The surface this binder covers runs from a helical patch, bearing a tyrosine, a leucine and a methionine, across to a loop and the neighboring strand. It belongs to a CinA C-terminal domain-containing protein from Hymenobacteraceae, and our 81-residue minibinder meets it with its second and third helices.

Target: MNESDLSRLAFKLKDKKMTIAFAESITGGMLISEFVKAKGTSDVLLGSIVTYAEEVKQKVLGVKKQTLKLYTAESQQVTNEMVMGLHKLLKADICVAVTGLGGSGASENKEKPVGTVFFSILCRNKVEEYRELFEGNATDIRKKAAAFIFEKIENTLDRHFEHE

Starting binder: RRFSRRITGGMTLEEIRQLLADFAKDNEGDEEAQAEYEWANEYLDEVEKIEASDDEDDAMILYFFLLFLLRHLLERQERRR

Structure prediction before any mutation:
Amino acid sequence: MNESDLSRLAFKLKDKKMTIAFAESITGGMLISEFVKAKGTSDVLLGSIVTYAEEVKQKVLGVKKQTLKLYTAESQQVTNEMVMGLHKLLKADICVAVTGLGGSGASENKEKPVGTVFFSILCRNKVEEYRELFEGNATDIRKKAAAFIFEKIENTLDRHFEHE
Amino acid sequence: RRFSRRITGGMTLEEIRQLLADFAKDNEGDEEAQAEYEWANEYLDEVEKIEASDDEDDAMILYFFLLFLLRHLLERQERRR
């Protein structure tokens, strides 16, 4: 999404009187950095919490130690717990969490290659999961993840208010 | 109880508990699967606990996580040949 697209999203949020917040790991603050480029974000954006280390995920967002043990930090399960922790702290109407593998971290388990990114979107009390595999270097992966999730956030918002 | 009486649009907590028990039985001797089963049951217990309180939104959110975890377990089981 370009800045014009992000401003459209911010306007939709404002029109619906909804707030948004982020819980970031792999993106390192890129989600909030991109979103604040748009016009009107000060009316809807609560903030972003960047929990990069596992200990910070536990202490700040309440991610469970057992979930980290069973699934690793780069997993849908941890991302889901991050979005719940964010919701409890900030109570934004839309909470978004992201984890993934952006660097060289070859694993004997081929299920999660480098470029795998997990997303959770919590809208009020409904949750959506996404898992994507992005190609490129770490910067490419972060940029593609940001573009992807902003499109999905807008889709989620549109579905929440859709009726005929 | 909201989840125990929900017949349309989703599974009841009793149905989910039975599916988890079936998974555990089908995966006897798999220590990782048993650990995941035990963890999924803790999520289910948390949903039941929160459902009894005034935290209806939190109960719904945890219910979604429980459904996603169940799906994860069943999909992983299917990938084994």

Every structure and binding effect here comes from computation, not measurement. Each mutant is built on the best binder so far, the template, and compared with it.

## F65V

Binder Phe65, in helix 3, rests against target Asn80, Val83, Met84 and Val127. Is predicted binding diminished in the F65V mutant?

No, it is enhanced. Val65 keeps only Asn80 and Met84, so perhaps the smaller side chain lets the helix sit more comfortably than the ring does. F65V enters the template.

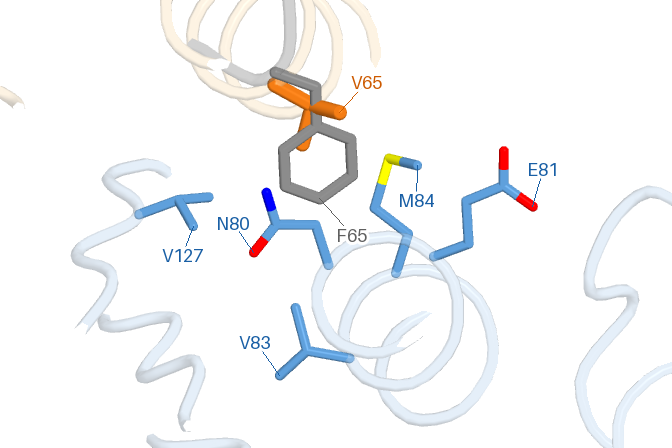
F65V, with the old side chain in gray, the new in orange, and target residues including Asn80, Val83, Met84 and Val127 in blue. These views use one predicted model apiece and draw its polar contacts as dashes; a bond that most other predictions lack is treated as absent in the text.

## D58Q+H72M

Binder Asp58 grazes target His87 and Lys91, while binder His72 leans on target Tyr71 and hydrogen-bonds to Gln77. Can you tell me if D58Q+H72M compromises binding?

Yes, predicted binding is severely compromised. Gln58 finds no lasting partner, and Met72 only brushes target Gln77. Losing histidine's contacts may be responsible, but we cannot separate the two replacements.

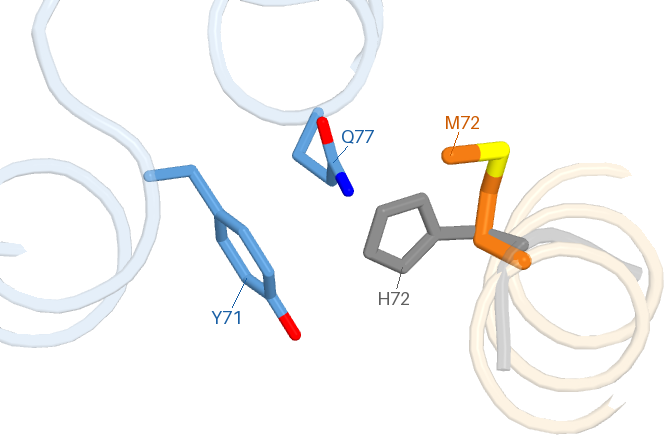
H72M beside target Tyr71 and Gln77.

## F64N

Binder Phe64 lies across the target strand at Lys126 and Val127. Is the F64N mutant worse at binding than the template?

Yes, it is predicted to be worse. Asn64 hydrogen-bonds to the backbone of target Asn125 but gives up the strand packing, which it is probably too short to maintain.

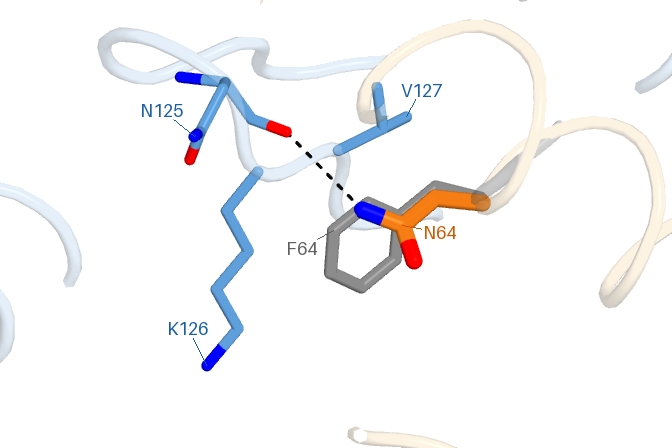
F64N with target Asn125, Lys126 and Val127.

## R71N

Binder Arg71, in helix 3, forms a salt bridge with target Glu129. So if I introduce R71N, does binding go down?

Yes, computed binding drops sharply. Asn71 makes no stable contact with the target. Short and neutral, it presumably lacks both the reach and the charge to pair with the glutamate.

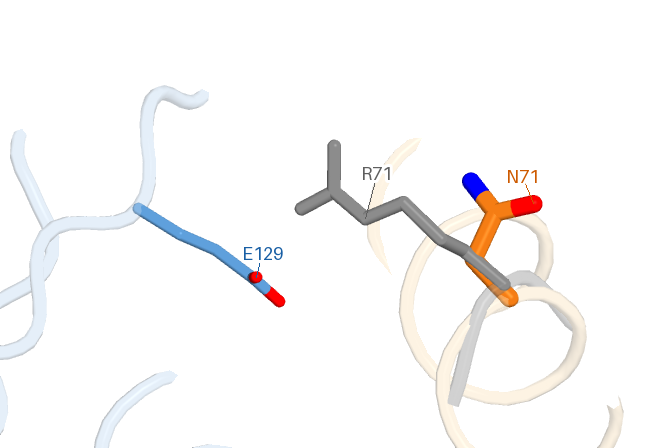
R71N and target Glu129.

## F68Y

Binder Phe68 covers target Val127, Glu128 and Glu129. Is F68Y expected to enhance affinity or reduce it?

It is expected to reduce it. Tyr68 keeps target Glu129 but otherwise moves to Gln76 and Gln77, and binder His72 loses target Tyr71 and Gln77. Accommodating the added hydroxyl seems to shift the ring at its neighbor's expense.

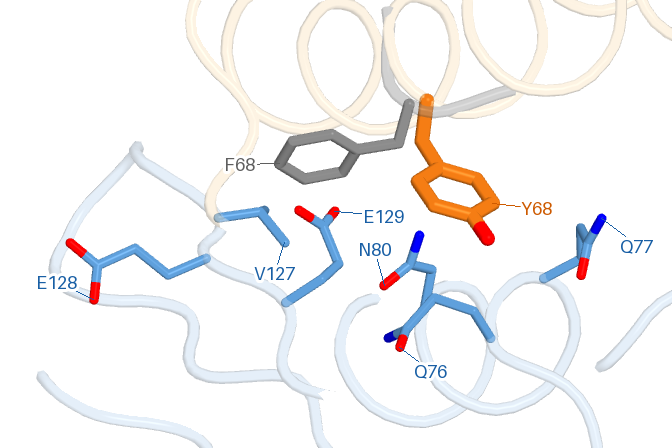
F68Y among target Gln76, Gln77, Val127, Glu128 and Glu129.

## F64A

Return to binder Phe64, on target Lys126 and Val127. Is modelled binding diminished in the F64A mutant?

Yes, greatly. Ala64 touches only Val127, and binder Asp57 and Ile61 both let go of target Asn125. A lone methyl group likely offers too little to hold this stretch in place.

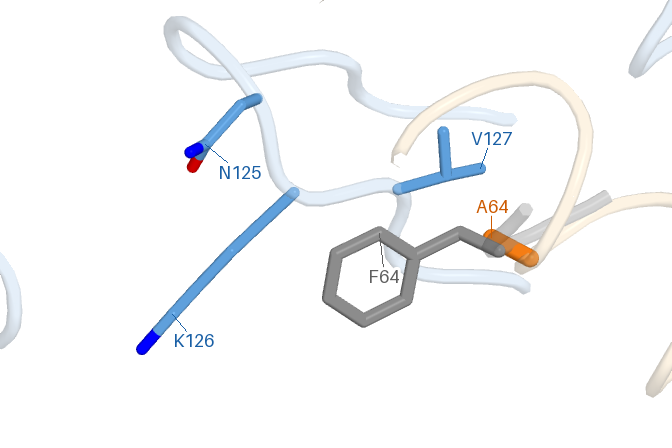
F64A facing target Asn125, Lys126 and Val127.

## H72D

Binder His72 offers target Tyr71 a ring to rest against and Gln77 a hydrogen bond. Would you say H72D compromises binding?

Yes, it is predicted to. Asp72 still bonds to target Gln77, but Tyr71 loses its packing with this position and with binder Glu36 and Leu69. The hydrogen bond alone apparently cannot stand in for histidine.

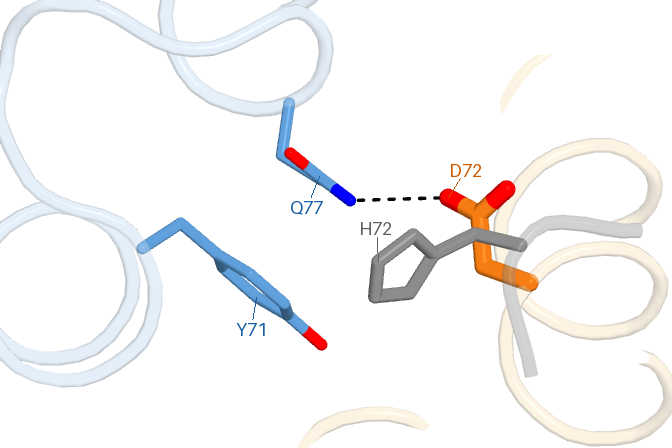
H72D near target Tyr71 and Gln77.

## H72L

Now a hydrocarbon side chain takes that histidine's place beside target Tyr71 and Gln77. Is the H72L mutant a worse binder than the template?

Yes, far worse, by prediction. Leu72 touches Gln77 without a hydrogen bond and leaves Tyr71, while binder Asp57 loses target Asn125. Together with the aspartate result, this suggests that histidine's ring and polarity both count.

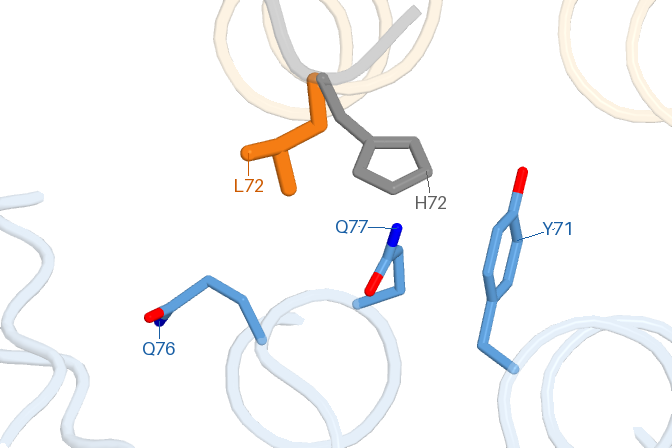
H72L with target Tyr71 and Gln77.

## F3R+D58E

Binder Phe3, in a loop, just reaches target Glu129, and binder Asp58 skims target His87 and Lys91. If I introduce F3R+D58E, does binding go down?

Yes, predicted binding falls. Arg3 has no consistent partner, while Glu58 hydrogen-bonds to target His87. Binder His72 gains a bond to target Glu129, but target Tyr71 loses its packing with His72 and its bond to binder Glu36. Those losses may outweigh the gains, though neither replacement can be singled out.

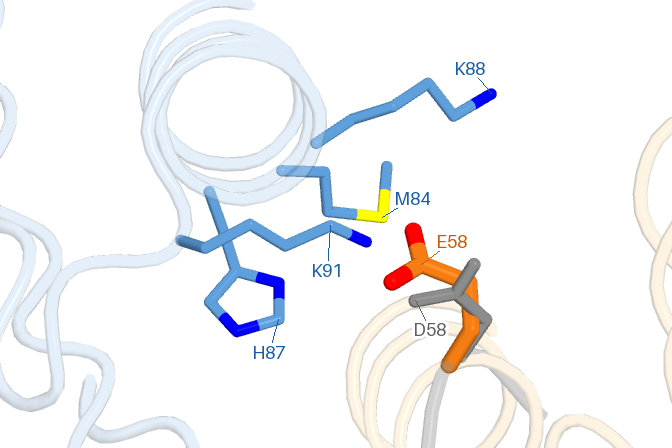
D58E beside target Met84, His87, Lys88 and Lys91.

## F64Q

The template still has Phe64 against target Lys126 and Val127. Should we expect F64Q to be affinity-enhancing or affinity-reducing?

It is expected to be enhancing. Gln64 keeps both packing partners and hydrogen-bonds to the backbone of target Asn125 and Val127. One methylene longer than asparagine, glutamine seems able to lie along the strand and bond to it at once. F64Q joins F65V in the template.

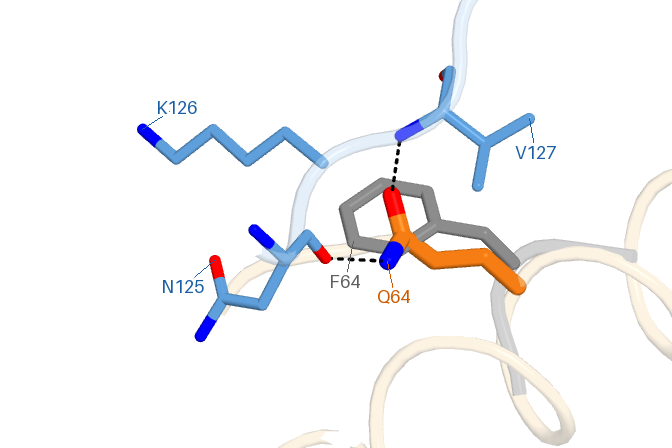
F64Q alongside target Asn125, Lys126 and Val127.

## A35N

Over in helix 2, binder Ala35 makes glancing contact with target Leu70. Is binding diminished in the A35N mutant?

No, predicted binding is essentially undiminished. Asn35 touches Leu70 just as lightly, suggesting a position on the rim with room to spare. The template keeps alanine.

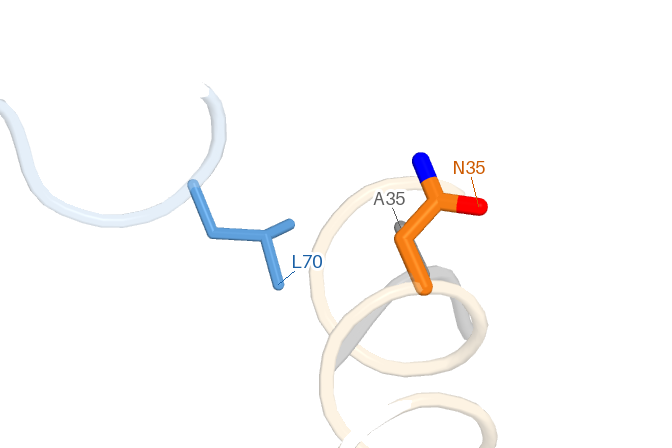
A35N near target Leu70.

## E36L

Next door, binder Glu36 lies against target Tyr71 and hydrogen-bonds to it. Tell me, does E36L compromise binding?

Yes, modelled binding is badly compromised. Leu36 still contacts the tyrosine but cannot accept a hydrogen bond from its hydroxyl, which is the likely cost.

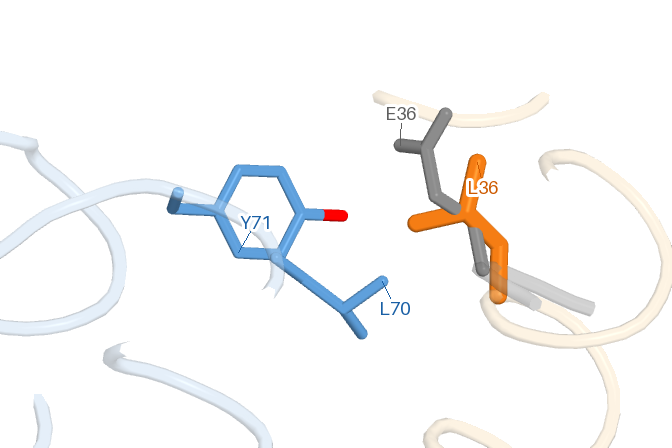
E36L beside target Leu70 and Tyr71.

## W39L+D57E

Binder Trp39 spans target Lys64, Gln66 and Leu70 and hydrogen-bonds to Thr67; binder Asp57 touches and hydrogen-bonds to target Asn125. Is the W39L+D57E mutant worse at binding than the template?

No, it is predicted to be better. Leu39 nestles among target Lys64, Thr67 and Leu70, and Glu57 reaches target His87, Arg124 and Asn125. Binder Glu42 gains a salt bridge to target Lys64, and binder Glu36 now meets target Leu70. Leucine may make room for its neighbors, or glutamate's reach may help; the credit belongs to the pair, and both enter the template.

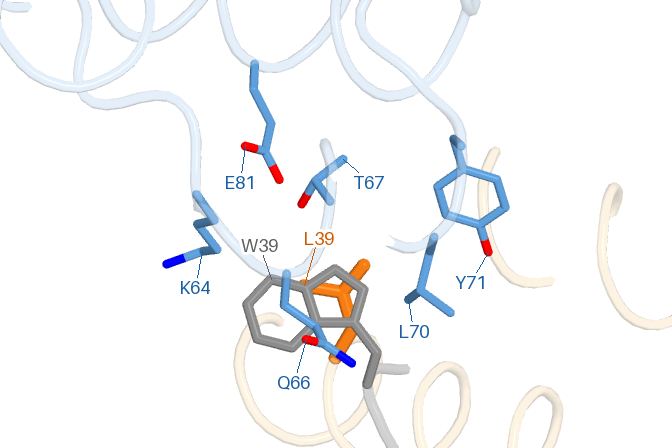
W39L among target Lys64, Gln66, Thr67 and Leu70.

## F68Y on the current template

Binder Phe68 now sits on target Val127 and Glu129. In this setting, is F68Y expected to raise affinity or lower it?

It is expected to do neither. Tyr68 keeps both partners and hydrogen-bonds to the Val127 backbone, perhaps just repaying the cost of taking its hydroxyl out of water. The same replacement can thus fare differently on different templates. Phe68 stays.

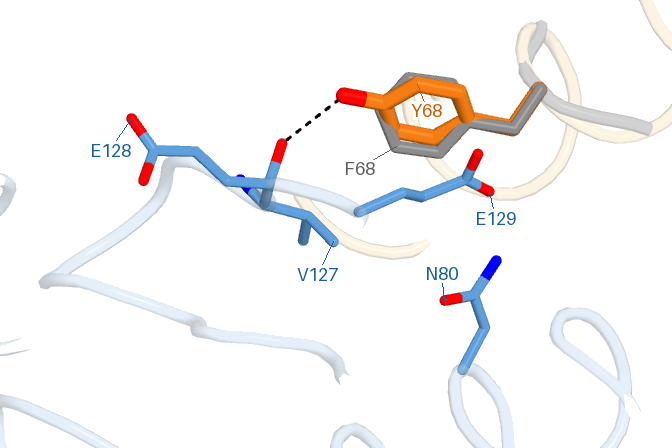
F68Y with target Asn80, Val127, Glu128 and Glu129.

## I16F+F68Y

Binder Ile16, in helix 1, has no regular contact with the target, whereas Phe68 rests on target Val127 and Glu129. Is I16F+F68Y expected to enhance or reduce affinity?

It is expected to reduce it. Phe16 also stays off the target, and Tyr68 behaves as it does alone. Since F68Y by itself is neutral here, I16F is implicated, although the interface contacts do not explain why.

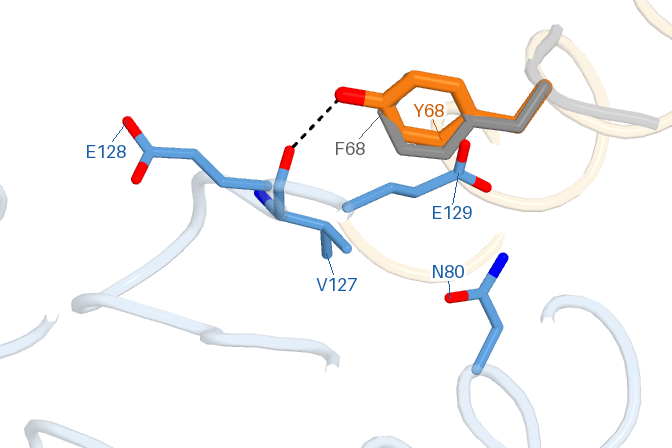
F68Y in the double mutant, near target Asn80, Val127, Glu128 and Glu129.

## E36V

Binder Glu36 now touches target Leu70 and Tyr71, with a hydrogen bond to the latter. Is computed binding diminished in the E36V mutant?

Yes, heavily. Val36 retains only Leu70, and binder His72 also parts from target Tyr71. The missing hydrogen bond is again a likely cause, and valine's poor fit in helices may add to it.

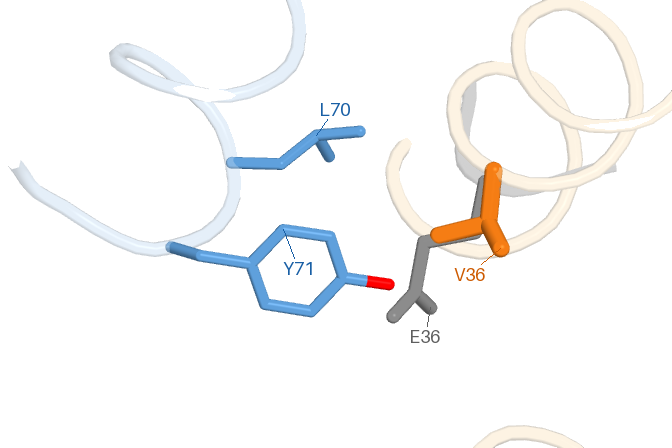
E36V next to target Leu70 and Tyr71.

## E36F

Suppose an aromatic ring replaces that same glutamate against target Leu70 and Tyr71. Can you tell me whether E36F compromises binding?

Yes, predicted binding suffers greatly. Phe36 scarcely meets either residue. Hydrophobic side chains of different sizes all fare badly here, which points to glutamate's hydrogen bond as the feature that matters.

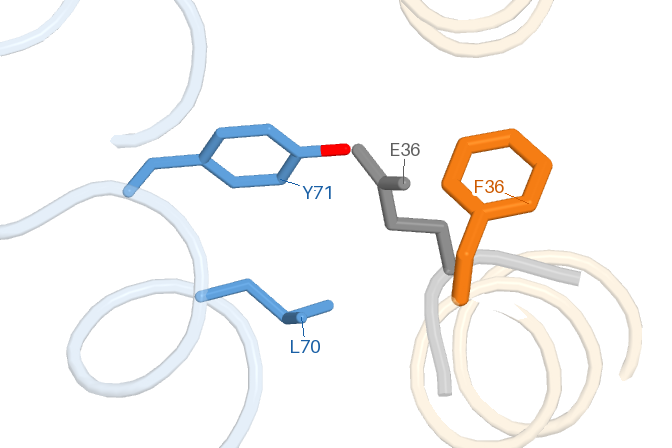
E36F facing target Leu70 and Tyr71.

## What this target asks of a binder

The best design carries W39L+D57E+F64Q+F65V. It is predicted to bind far better than the starting binder, and its interface is modelled with confidence.

Final binder: RRFSRRITGGMTLEEIRQLLADFAKDNEGDEEAQAEYELANEYLDEVEKIEASDDEEDAMILYQVLLFLLRHLLERQERRR

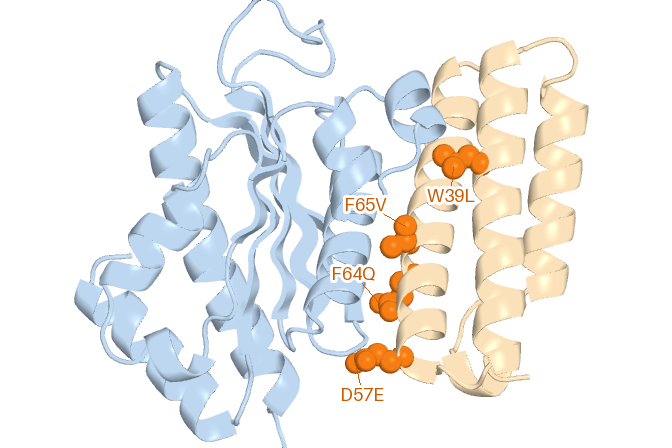
The whole final complex, with the target pale blue, the binder pale orange and the side chains that differ from the start as orange spheres.

On binder helix 2, the predictions favor Glu36 hydrogen-bonded to target Tyr71, and a compact Leu39, tested only together with Glu57 in helix 3. Around them, binder Glu42 and Glu46 pair with target Lys64, and binder Tyr43 bonds to target Glu81.

On helix 3, they favor a small hydrophobic Val65, which joins Ile61 and Leu62 over target Met84, and Gln64, long enough to pack against the strand while bonding to the target backbone. They also favor an aromatic ring at 68, with phenylalanine the safer choice, His72 against target Tyr71, and Arg71, although its salt bridge to target Glu129 is not among the final model's contacts.

The choices they disfavor in the binder are hydrophobic residues at 36, short side chains at 64, asparagine at 71, aspartate or leucine at 72, and probably phenylalanine at 16. Across these predictions, a new hydrogen bond seems to pay only when the packing around it largely survives, and not always then.